Side-chain changes in a nanobody against a mycobacterial DUF5642 protein

The target was a DUF5642 domain-containing protein from Mycobacteriaceae: MVAALVLLAGSLAGCSTSETLTSGSPAASPDASPPPVDLARLADLKDDFPPGLTPEPAAPTKVGSKWAYLVGDIVSSGKPFNVDPPACRSLLQPVTADGDADKAGIGAGGPQPPLLGVGVTTPVSVPVPLPPTDCDRMTFEVEGAVPDGTVERLSAPTVDRATTYGLKVIYDAGVEYHYVAILDGRTYVEVVARMAPDFQPDPLLPDLLTKAVTAIRR

The starting binder was a nanobody: EVQLVESGGRLVRTGGSLRLSCAASGRHGVINIEGWFRQAPGKEREVVAAIVNRFGWFWHADFVKGRFTISRDNAKNTVYLQMNSLKPEDTAVYYCAAGLEWLFIDTKFYWGQGTQVTVSS

Predicted complex (target, then binder):
């Protein structure tokens, strides 16, 4: 018998625990920032749309100062609006951006239903904390010709380092779904759908939100 | 209010190319969609291409896909329609439009006066 195997043992020679343990105070490091996102990757969702909807991606571009007010505006089309309960208003306008922010999108459908799309904007600001509870149902009134409506809060998938939520917006003329992710407090992801009256948002819309986040984080 | 001014429509030969421009001016506070529509003689007005400003994507009708491309120059506040491989069936008045909402039936579009595109055989 060869002790041999010994043992292999030897192996043990490789068993080293020594480490060079020089540690200084961490300098201010760029890696303290959240990882960047790649908006061009949003185009990777082109095969994730349902049959009958052929998506078209939009390459990353600047928001532009004339359109910055639309970022995060879910119901008002830029008009003054009120929400009841008032504490819930930030769910309908969760973020702001300026014209220097980057945006990209991918969507299918025209000016009439069906419409399904994903938009991403970064960087954004979260000027008002989102309410954690108590906003399962809201009403809103918009100035001018923009329709008033009712909103129901929907469950959304959990996403690492993100706030997520869903909304069912109910107008006299129809229903619009929104699923939101705010990544690292600075990247706004929104899935929007205007579909047939019997459409069910789960699982398509939550899955598309998750896929959008995964795509831009790769 | 938004004012829209189209330009660039003219007579072109089959297989030719043309670029339409739509300059927008005035207050912008409610624009969610910008786009091009067309109306051929005896036909209803139909959407050709659009920009969905809120969500940041473009859309093209199937009958123009691969031939026409919508784009925007944000600095000039101008929307373009690049039209390639033109066919006689593309003969129409082309309208620039801007809309407030995607619930089309409850929202009015602002319209330009239209520009004639004629494609000869």
């Amino acid at each position: 018998m060869v002790a041999a195997l010994v043992l292999l043992a030897g192996s043990l020679a490789g068993c080293s625990t020594s480490e060079t343990l020089t540690s200084g105070s961490p300098a201010a490091s760029p890696d303290a920032s959240p990882p960047p996102v790649d908006l061009a990757r949003l185009a990777d969702l082109k095969d994730d749309f349902p049959p009958g909807l052929t998506p078209e991606p939009a390459a990353p571009t600047k928001v532009g100062s004339k359109w910055a007010y639309l970022v995060g505006d879910i119901v008002s089309s830029g008009k003054p609006f009120n929400v009841d309960p008032p504490a819930c208003r930030s769910l309908l306008q969760p973020v702001t951006a300026d014209g220097d922010a980057d945006k990209a999108g991918i969507g299918a459908g025209g000016p009439q239903p069906p419409l399904l799309g994903v938009g991403v904007t970064t960087p954004v600001s979260v000027p008002v904390p989102l309410p954690p509870t108590d906003c399962d149902r809201m009403t809103f009134e918009v100035e001018g010709a923009v329709p008033d409506g009712t909103v129901e809060r929907l469950s959304a998938p959990t996403v690492d380092r993100a706030t997520t939520y869903g909304l069912k917006v109910i107008y006299d003329a129809g229903v619009e779904y929104h699923y939101v992710a705010i990544l690292d407090g600075r990247t706004y992801v929104e899935v929007v759908a205007r579909m047939a009256p019997d459409f069910q948002p789960d699982p398509l819309l939550p899955d598309l939100l998750t896929k959008a986040v995964t795509a831009i984080r790769r | 209010e938004v004012q829209l001014v189209e330009s660039g429509g003219r007579l072109v030969r089959t297989g030719g190319s043309l670029r339409l421009s739509c300059a927008a001016s005035g207050r912008h506070g409610v624009i969610n969609i910008e786009g091009w529509f067309r109306q051929a003689p005896g036909k209803e007005r139909e959407v050709v291409a659009a920009i969905v400003n809120r969500f940041g994507w473009f859309w093209h009708a199937d009958f123009v896909k691969g031939r026409f491309t919508i784009s925007r120059d944000n600095a000039k506040n101008t929307v373009y329609l690049q039209m390639n491989s033109l066919k006689p069936e593309d003969t129409a008045v082309y309208y620039c439009a801007a809309g407030l909402e995607w619930l089309f039936i409850d929202t009015k579009f602002y319209w330009g006066q239209g520009t004639q595109v004629t494609v000869s055989s």

The site lay across a set of target strands, where Gly105, Gly107, Gly117 and Gly119 sat among hydrophobic Leu115 and Val192 and charged Lys103, Glu176 and Glu190. Loops and a helical stretch carrying Tyr69 and Leu70 completed it. Numbering is sequential along each chain and follows no antibody scheme. All structures and binding effects here were computed, and none was measured in an experiment.

In trial 1, Phe55 to Ala in CDR2 and Leu103 to Ile in CDR3 were predicted to impair binding severely. Phe55 had rested against the target's Glu190 and Val192, and Leu103 against its Arg194, but the variant could not be placed reliably. Losing the aromatic ring seemed the likelier cause, although the two changes were not tested apart.

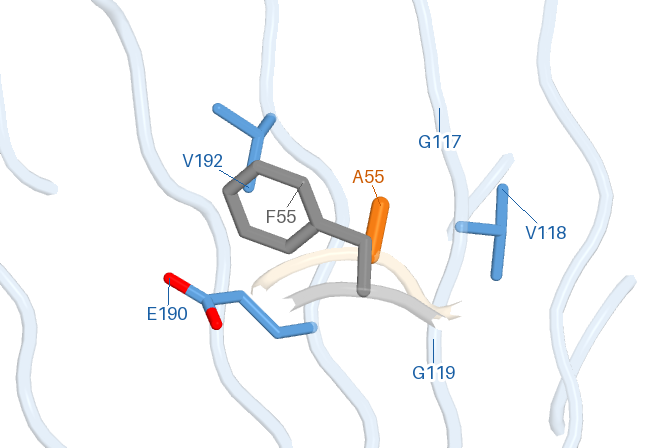
Phe55 to Ala, with the old side chain in gray, the new one in orange, and target residues including Gly119, Glu190 and Val192 in blue. Dashes in these pictures mark polar contacts in a single prediction; the description keeps to bonds found in a majority of the models.

With Trp59 to Leu and Leu103 to Lys in trial 2, the binder's modelled hold tightened greatly. In a shifted pose, CDR2's Leu59 gave up a hydrogen bond to the backbone of target Gly109 but added contact with Gly107 and Ala108. Binder residue 103 left target Arg194 to lie against Val75, Val146 and Tyr171, hydrogen bonding to Tyr171 and the Val75 backbone. Lysine's greasy stem and polar tip plausibly suited this mixed patch. Both changes were kept, and this design became the current lead.

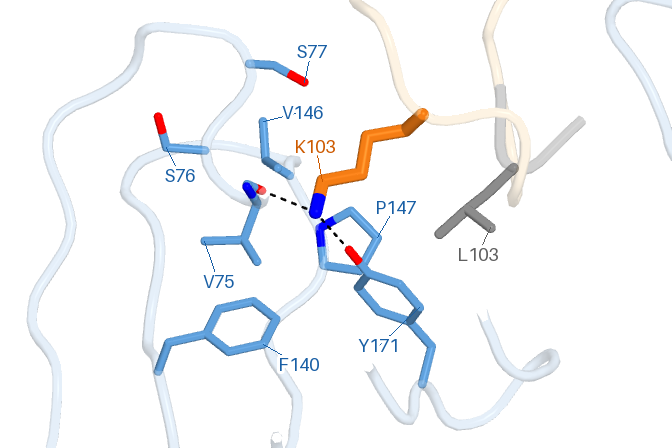
Leu103 to Lys near target Val75, Val146 and Tyr171, with the old binder laid onto the new pose.

Trial 3 paired Asn32 to Val with Phe58 to Ile, and the prediction was strongly unfavorable. In CDR1, Val32 met target Leu70 just as asparagine had. In CDR2, Ile58 lost the ring's contact with target Ala58 and only grazed the surface. These modest differences did not readily explain so large a drop.

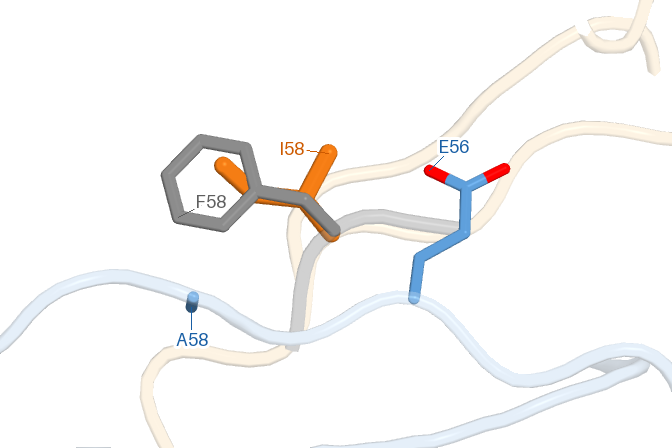
Phe58 to Ile beside target Glu56 and Ala58.

Trp57 to Tyr and Lys103 to Ala, in trial 4, were expected to weaken binding drastically. CDR2's Trp57 had covered the target's Gly105, Gly107 and Gly117, touched Leu115 and Val192, and hydrogen bonded to the Val118 backbone. Glycines leave a strand's backbone exposed, which may favor a broad, flat ring. Alanine also removed the polar tip of binder Lys103, and no dependable pose emerged.

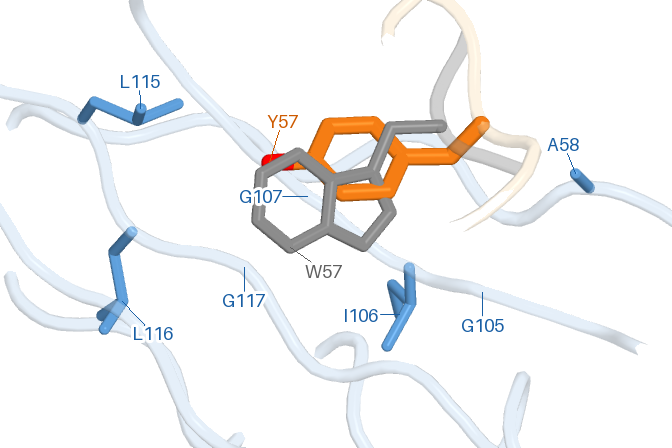
Trp57 to Tyr near target Gly105, Gly107, Leu115 and Gly117.

With Gly56 to Asp and Phe58 to Thr in trial 5, the predicted hold loosened sharply. Gly56 of CDR2 had only brushed the target's Ala58, Lys103 and Gly105, while Phe58 had leaned on that same alanine. The new complex was too uncertain to show which change did the damage.

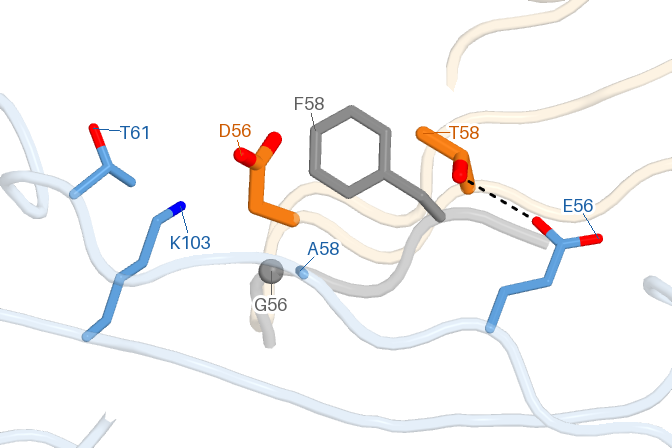
Gly56 to Asp and Phe58 to Thr beside target Glu56, Ala58, Thr61 and Lys103.

For Arg54 to Lys and Phe104 to Tyr in trial 6, the computed effect was favorable. In CDR2, Lys54 kept the contact with target Leu70 and the hydrogen bond to the Asp73 backbone, but lacked arginine's salt bridge to Glu190. As the pose shifted, CDR3's residue 104 moved from the target's Leu115, Glu176 and Arg194 to Pro147. Binder Glu101 gained a hydrogen bond to target Ser77, and binder Trp102 reached target Pro111, so the benefit may have come from reseating CDR3. Both changes entered the current lead.

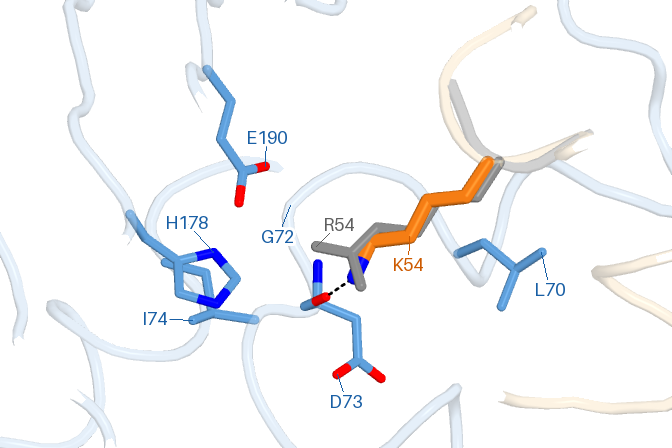
Arg54 to Lys near target Leu70, Asp73 and Glu190.

In trial 7, Phe55 to Thr and Trp57 to Ile were predicted to cause a large loss of binding. The two rings had together covered the target's glycine-rich strands, Glu190 and Val192. Short, branched side chains probably could not span that surface, and the variant had no convincing placement.

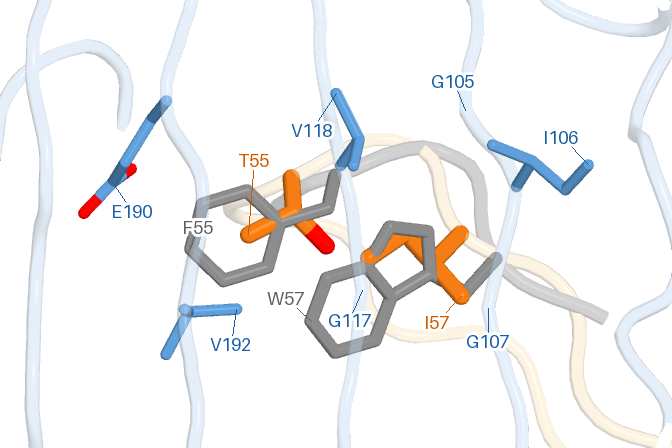
Trp57 to Ile and Phe55 to Thr near target Gly107, Gly117, Glu190 and Val192.

With Asn32 to Tyr and Lys108 to Val in trial 8, the modelled grip became much looser. Tyr32 still touched target Leu70 and added Ser77, while CDR3's Val108 nearly lost the contact lysine had made with target Ala145. Binder Phe58, Glu101 and Trp102 also slipped off their former partners, which may have outweighed gains such as a salt bridge from binder Lys54 to target Glu190.

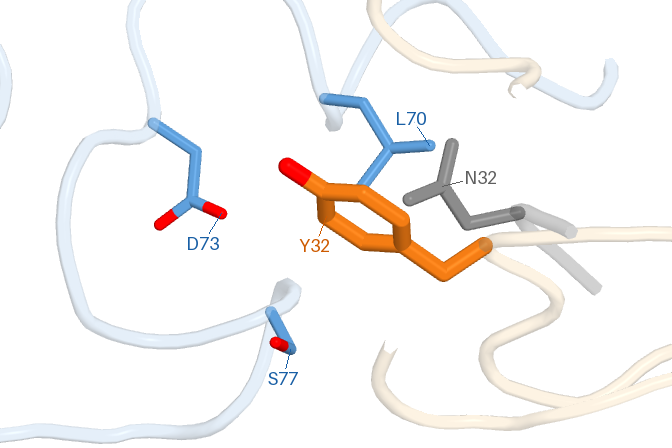
Asn32 to Tyr beside target Leu70, Asp73 and Ser77.

Trial 9 combined Phe55 to Lys with Leu100 to Trp, a highly unfavorable pair in the prediction. No trustworthy pose was found. Lysine removed the ring that had lain on target Val192, and any attraction to neighboring Glu190 did not rescue the design. CDR3's Leu100 had only skimmed target Ser77 and Lys79, and a bulky tryptophan there may have added to the trouble.

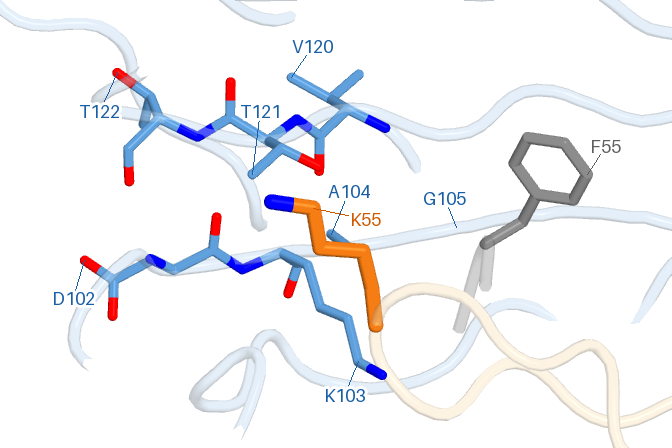
Phe55 to Lys near target Asp102, Lys103 and Val120, with the variant laid onto the earlier design's pose.

Val30 to Phe and Phe58 to Asn, in trial 10, made little difference to predicted binding. CDR1's residue 30 traded packing on target Tyr69 for a backbone hydrogen bond to it and contact with Gly78 and Lys79. Asn58 let go of target Ala58. Either the ring at binder position 58 was dispensable or the CDR1 gains offset its loss. The current lead stayed as it was.

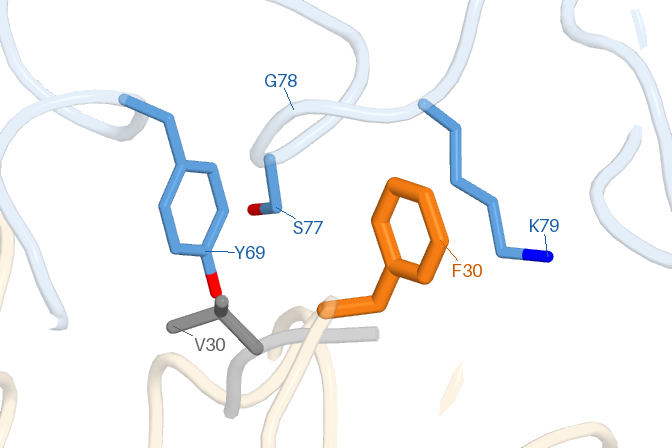
Val30 to Phe near target Tyr69, Gly78 and Lys79, with the old binder laid onto the new pose.

With Trp57 to Ala and Tyr104 to Gly in trial 11, the computed hold weakened greatly. The changes stripped one ring from the target's glycine-rich strands and another from its Pro147, leaving the binder's position unresolved. A methyl group presumably could not stand in for tryptophan's broad face, though glycine may also have made CDR3 floppier.

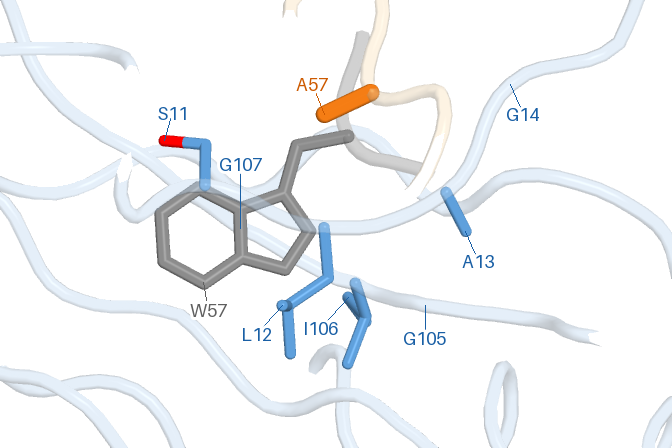
Trp57 to Ala with target Ser11 through Gly14 and Gly105 through Gly107.

Gly56 to Leu with Trp102 to Val, in trial 12, was modelled as unfavorable. Leu56 filled space against the target's Ala58, Thr61, Lys103 and Ala104. In CDR3, Val102 lost tryptophan's contact with target Gly110 and Pro111 and made a backbone hydrogen bond to Ser77. The pose shifted, and binder Lys103 lost a salt bridge to target Glu176 that it made in the current lead. The disturbance to CDR3 may have cost more than the new packing returned.

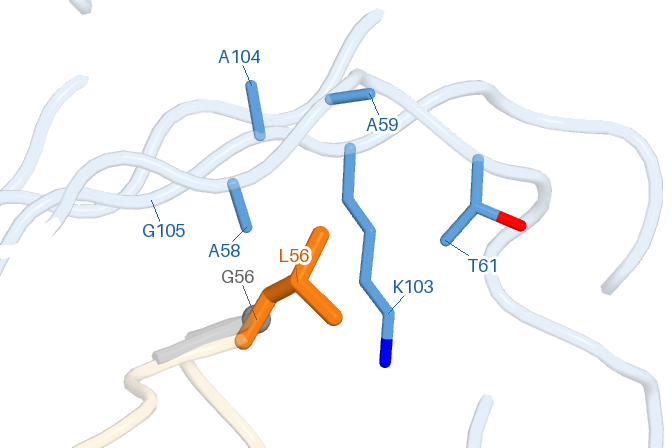
Gly56 to Leu among target Ala58, Thr61, Lys103 and Ala104.

In trial 13, Asn53 to Asp and Tyr104 to Asn were expected to impair binding. CDR2's Asp53 kept the contacts with target Trp67 and Lys103 and added a hydrogen bond to Trp67, while Asn104 still touched target Pro147. These local contacts did not explain the decline. Elsewhere, framework Arg72 came close to the like-charged target Lys103, and binder Phe58 left target Ala58.

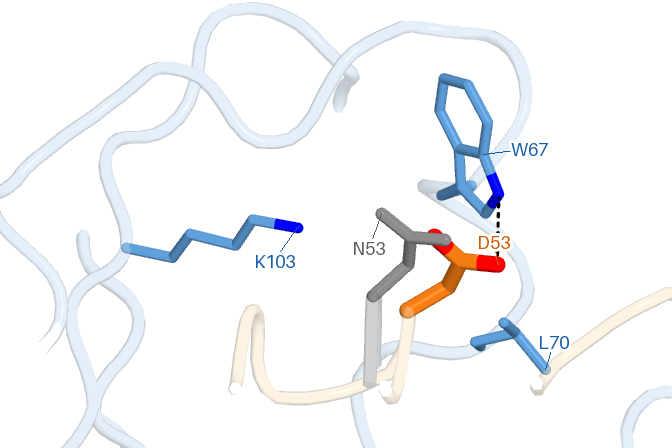
Asn53 to Asp beside target Trp67, Leu70 and Lys103.

With Phe55 to Tyr and Gly56 to Glu in trial 14, the predicted hold tightened. Tyr55 preserved the ring's packing on target Glu190 and Val192, reached Gly119, and added a hydrogen bond to Glu190. Where glycine had scarcely made contact, binder Glu56 lay against target Thr61 and Ala104 and formed a salt bridge with target Lys103. Each change gave a charged target residue a suitable partner, so either or both could have helped. Both were carried into the current lead.

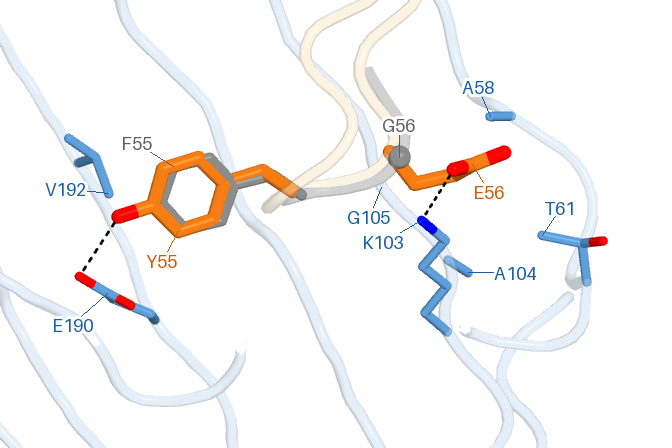
Phe55 to Tyr and Gly56 to Glu near target Thr61, Lys103, Glu190 and Val192.

Trial 15 brought Tyr55 to Val and Lys103 to Asp, with a very unfavorable computed result. Valine had neither the ring nor the hydroxyl that had engaged target Glu190. Aspartate reversed the charge of a side chain that had touched target Tyr171 and paired with Glu176. Lost packing and repulsion were both plausible, but there was no reliable structure in which to check.

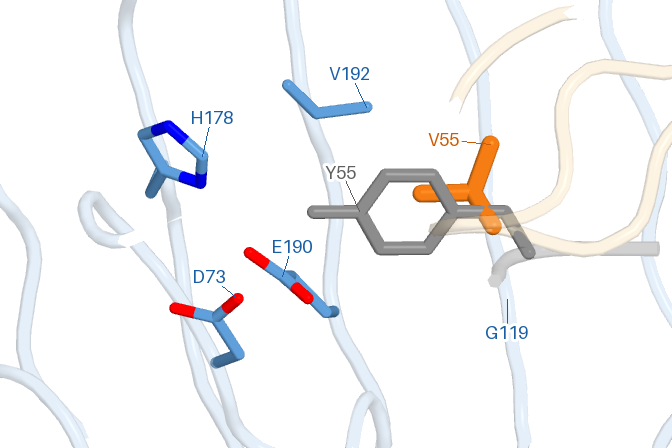
Tyr55 to Val near target Gly119, Glu190 and Val192.

Trp57 to Val and Tyr104 to Val, in trial 16, were predicted to reduce binding steeply. Val104 stayed on target Pro147, but Val57 reached only target Gly107, losing the rest of tryptophan's footprint and its hydrogen bond to Val118. Binder Tyr55 also lost its hydrogen bond to target Glu190, suggesting that the large ring had helped seat its neighbors.

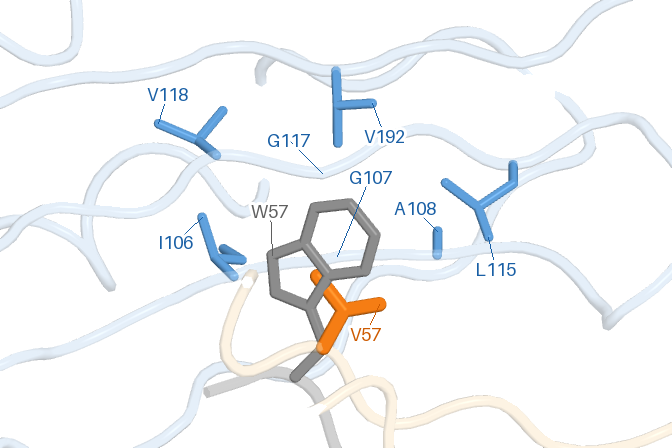
Trp57 to Val near target Gly107, Leu115, Val118 and Val192.

With Gly29 to Tyr and Tyr104 to Val in trial 17, the modelled hold was essentially unchanged. In CDR1, Gly29 had hardly met target Tyr69, whereas Tyr29 packed against target Lys66 and hydrogen bonded to it. Val104 again kept the contact with target Pro147. Its apparent tolerance here pointed to the loss of Trp57 as the main problem in trial 16. Neither change was kept.

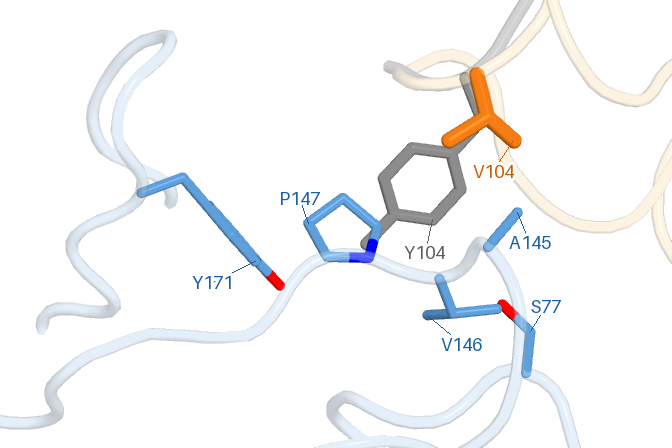
Tyr104 to Val beside target Ala145, Val146 and Pro147.

For Lys54 to Arg and Leu59 to Trp in trial 18, the prediction was strongly unfavorable. Arg54 retained lysine's salt bridge and hydrogen bond with target Asp73 but lost Leu70. Trp59 sat on the target's loop from Gly109 to Pro111, where leucine had lain on strand residues Gly107 and Ala108. The pose shifted, and binder Tyr55, Glu56 and Trp57 each lost some packing, so the larger side chains may have levered CDR2 away from the strands.

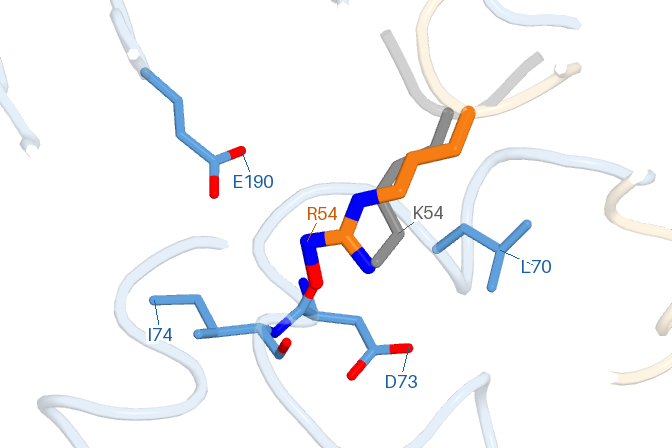
Lys54 to Arg near target Leu70, Asp73 and Glu190.

The best design overall was the one from trial 14: EVQLVESGGRLVRTGGSLRLSCAASGRHGVINIEGWFRQAPGKEREVVAAIVNKYEWFLHADFVKGRFTISRDNAKNTVYLQMNSLKPEDTAVYYCAAGLEWKYIDTKFYWGQGTQVTVSS

It carried Arg54 to Lys, Phe55 to Tyr, Gly56 to Glu, Trp59 to Leu, Leu103 to Lys and Phe104 to Tyr. Its predicted binding was far better than that of the start, and its interface was modelled with confidence.

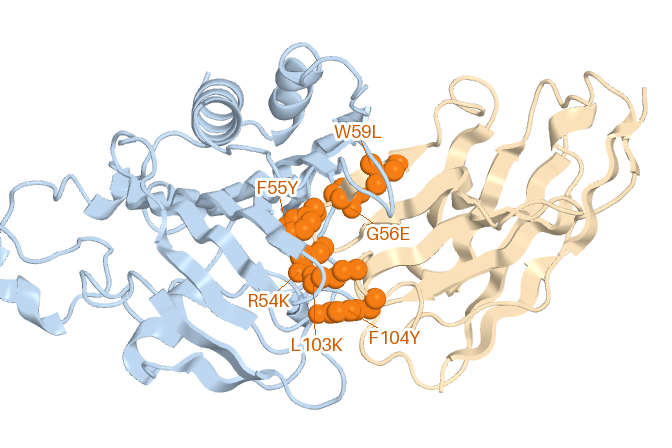
The whole final complex, with the target in pale blue, the binder in pale orange, and the side chains that differ from the start as orange spheres.

The predictions favored a binder that laid CDR2 across the target's strands, with tryptophan at position 57 over the glycine-rich patch and an aromatic ring at 55 against target Glu190 and Val192. The best combination had tyrosine at 55 and glutamate at 56, the latter facing target Lys103. On either side, binder Lys54 met target Asp73, and binder Leu59 lay on target Gly107 and Ala108. In CDR3, the predictions favored lysine at 103, beside target Tyr171 and Glu176, and keeping Trp102 by target Pro111. Because changes came in pairs, these individual preferences remained inferences.

The models argued against shrinking binder residue 57, removing the ring at 55, making 103 small or acidic, and restoring Arg54 and Trp59 together. Both variants that replaced Asn32 also fared poorly, for less clear reasons. Position 104 appeared more forgiving, and designs with added rings at 29 or 30 made new contacts without a net gain in predicted binding.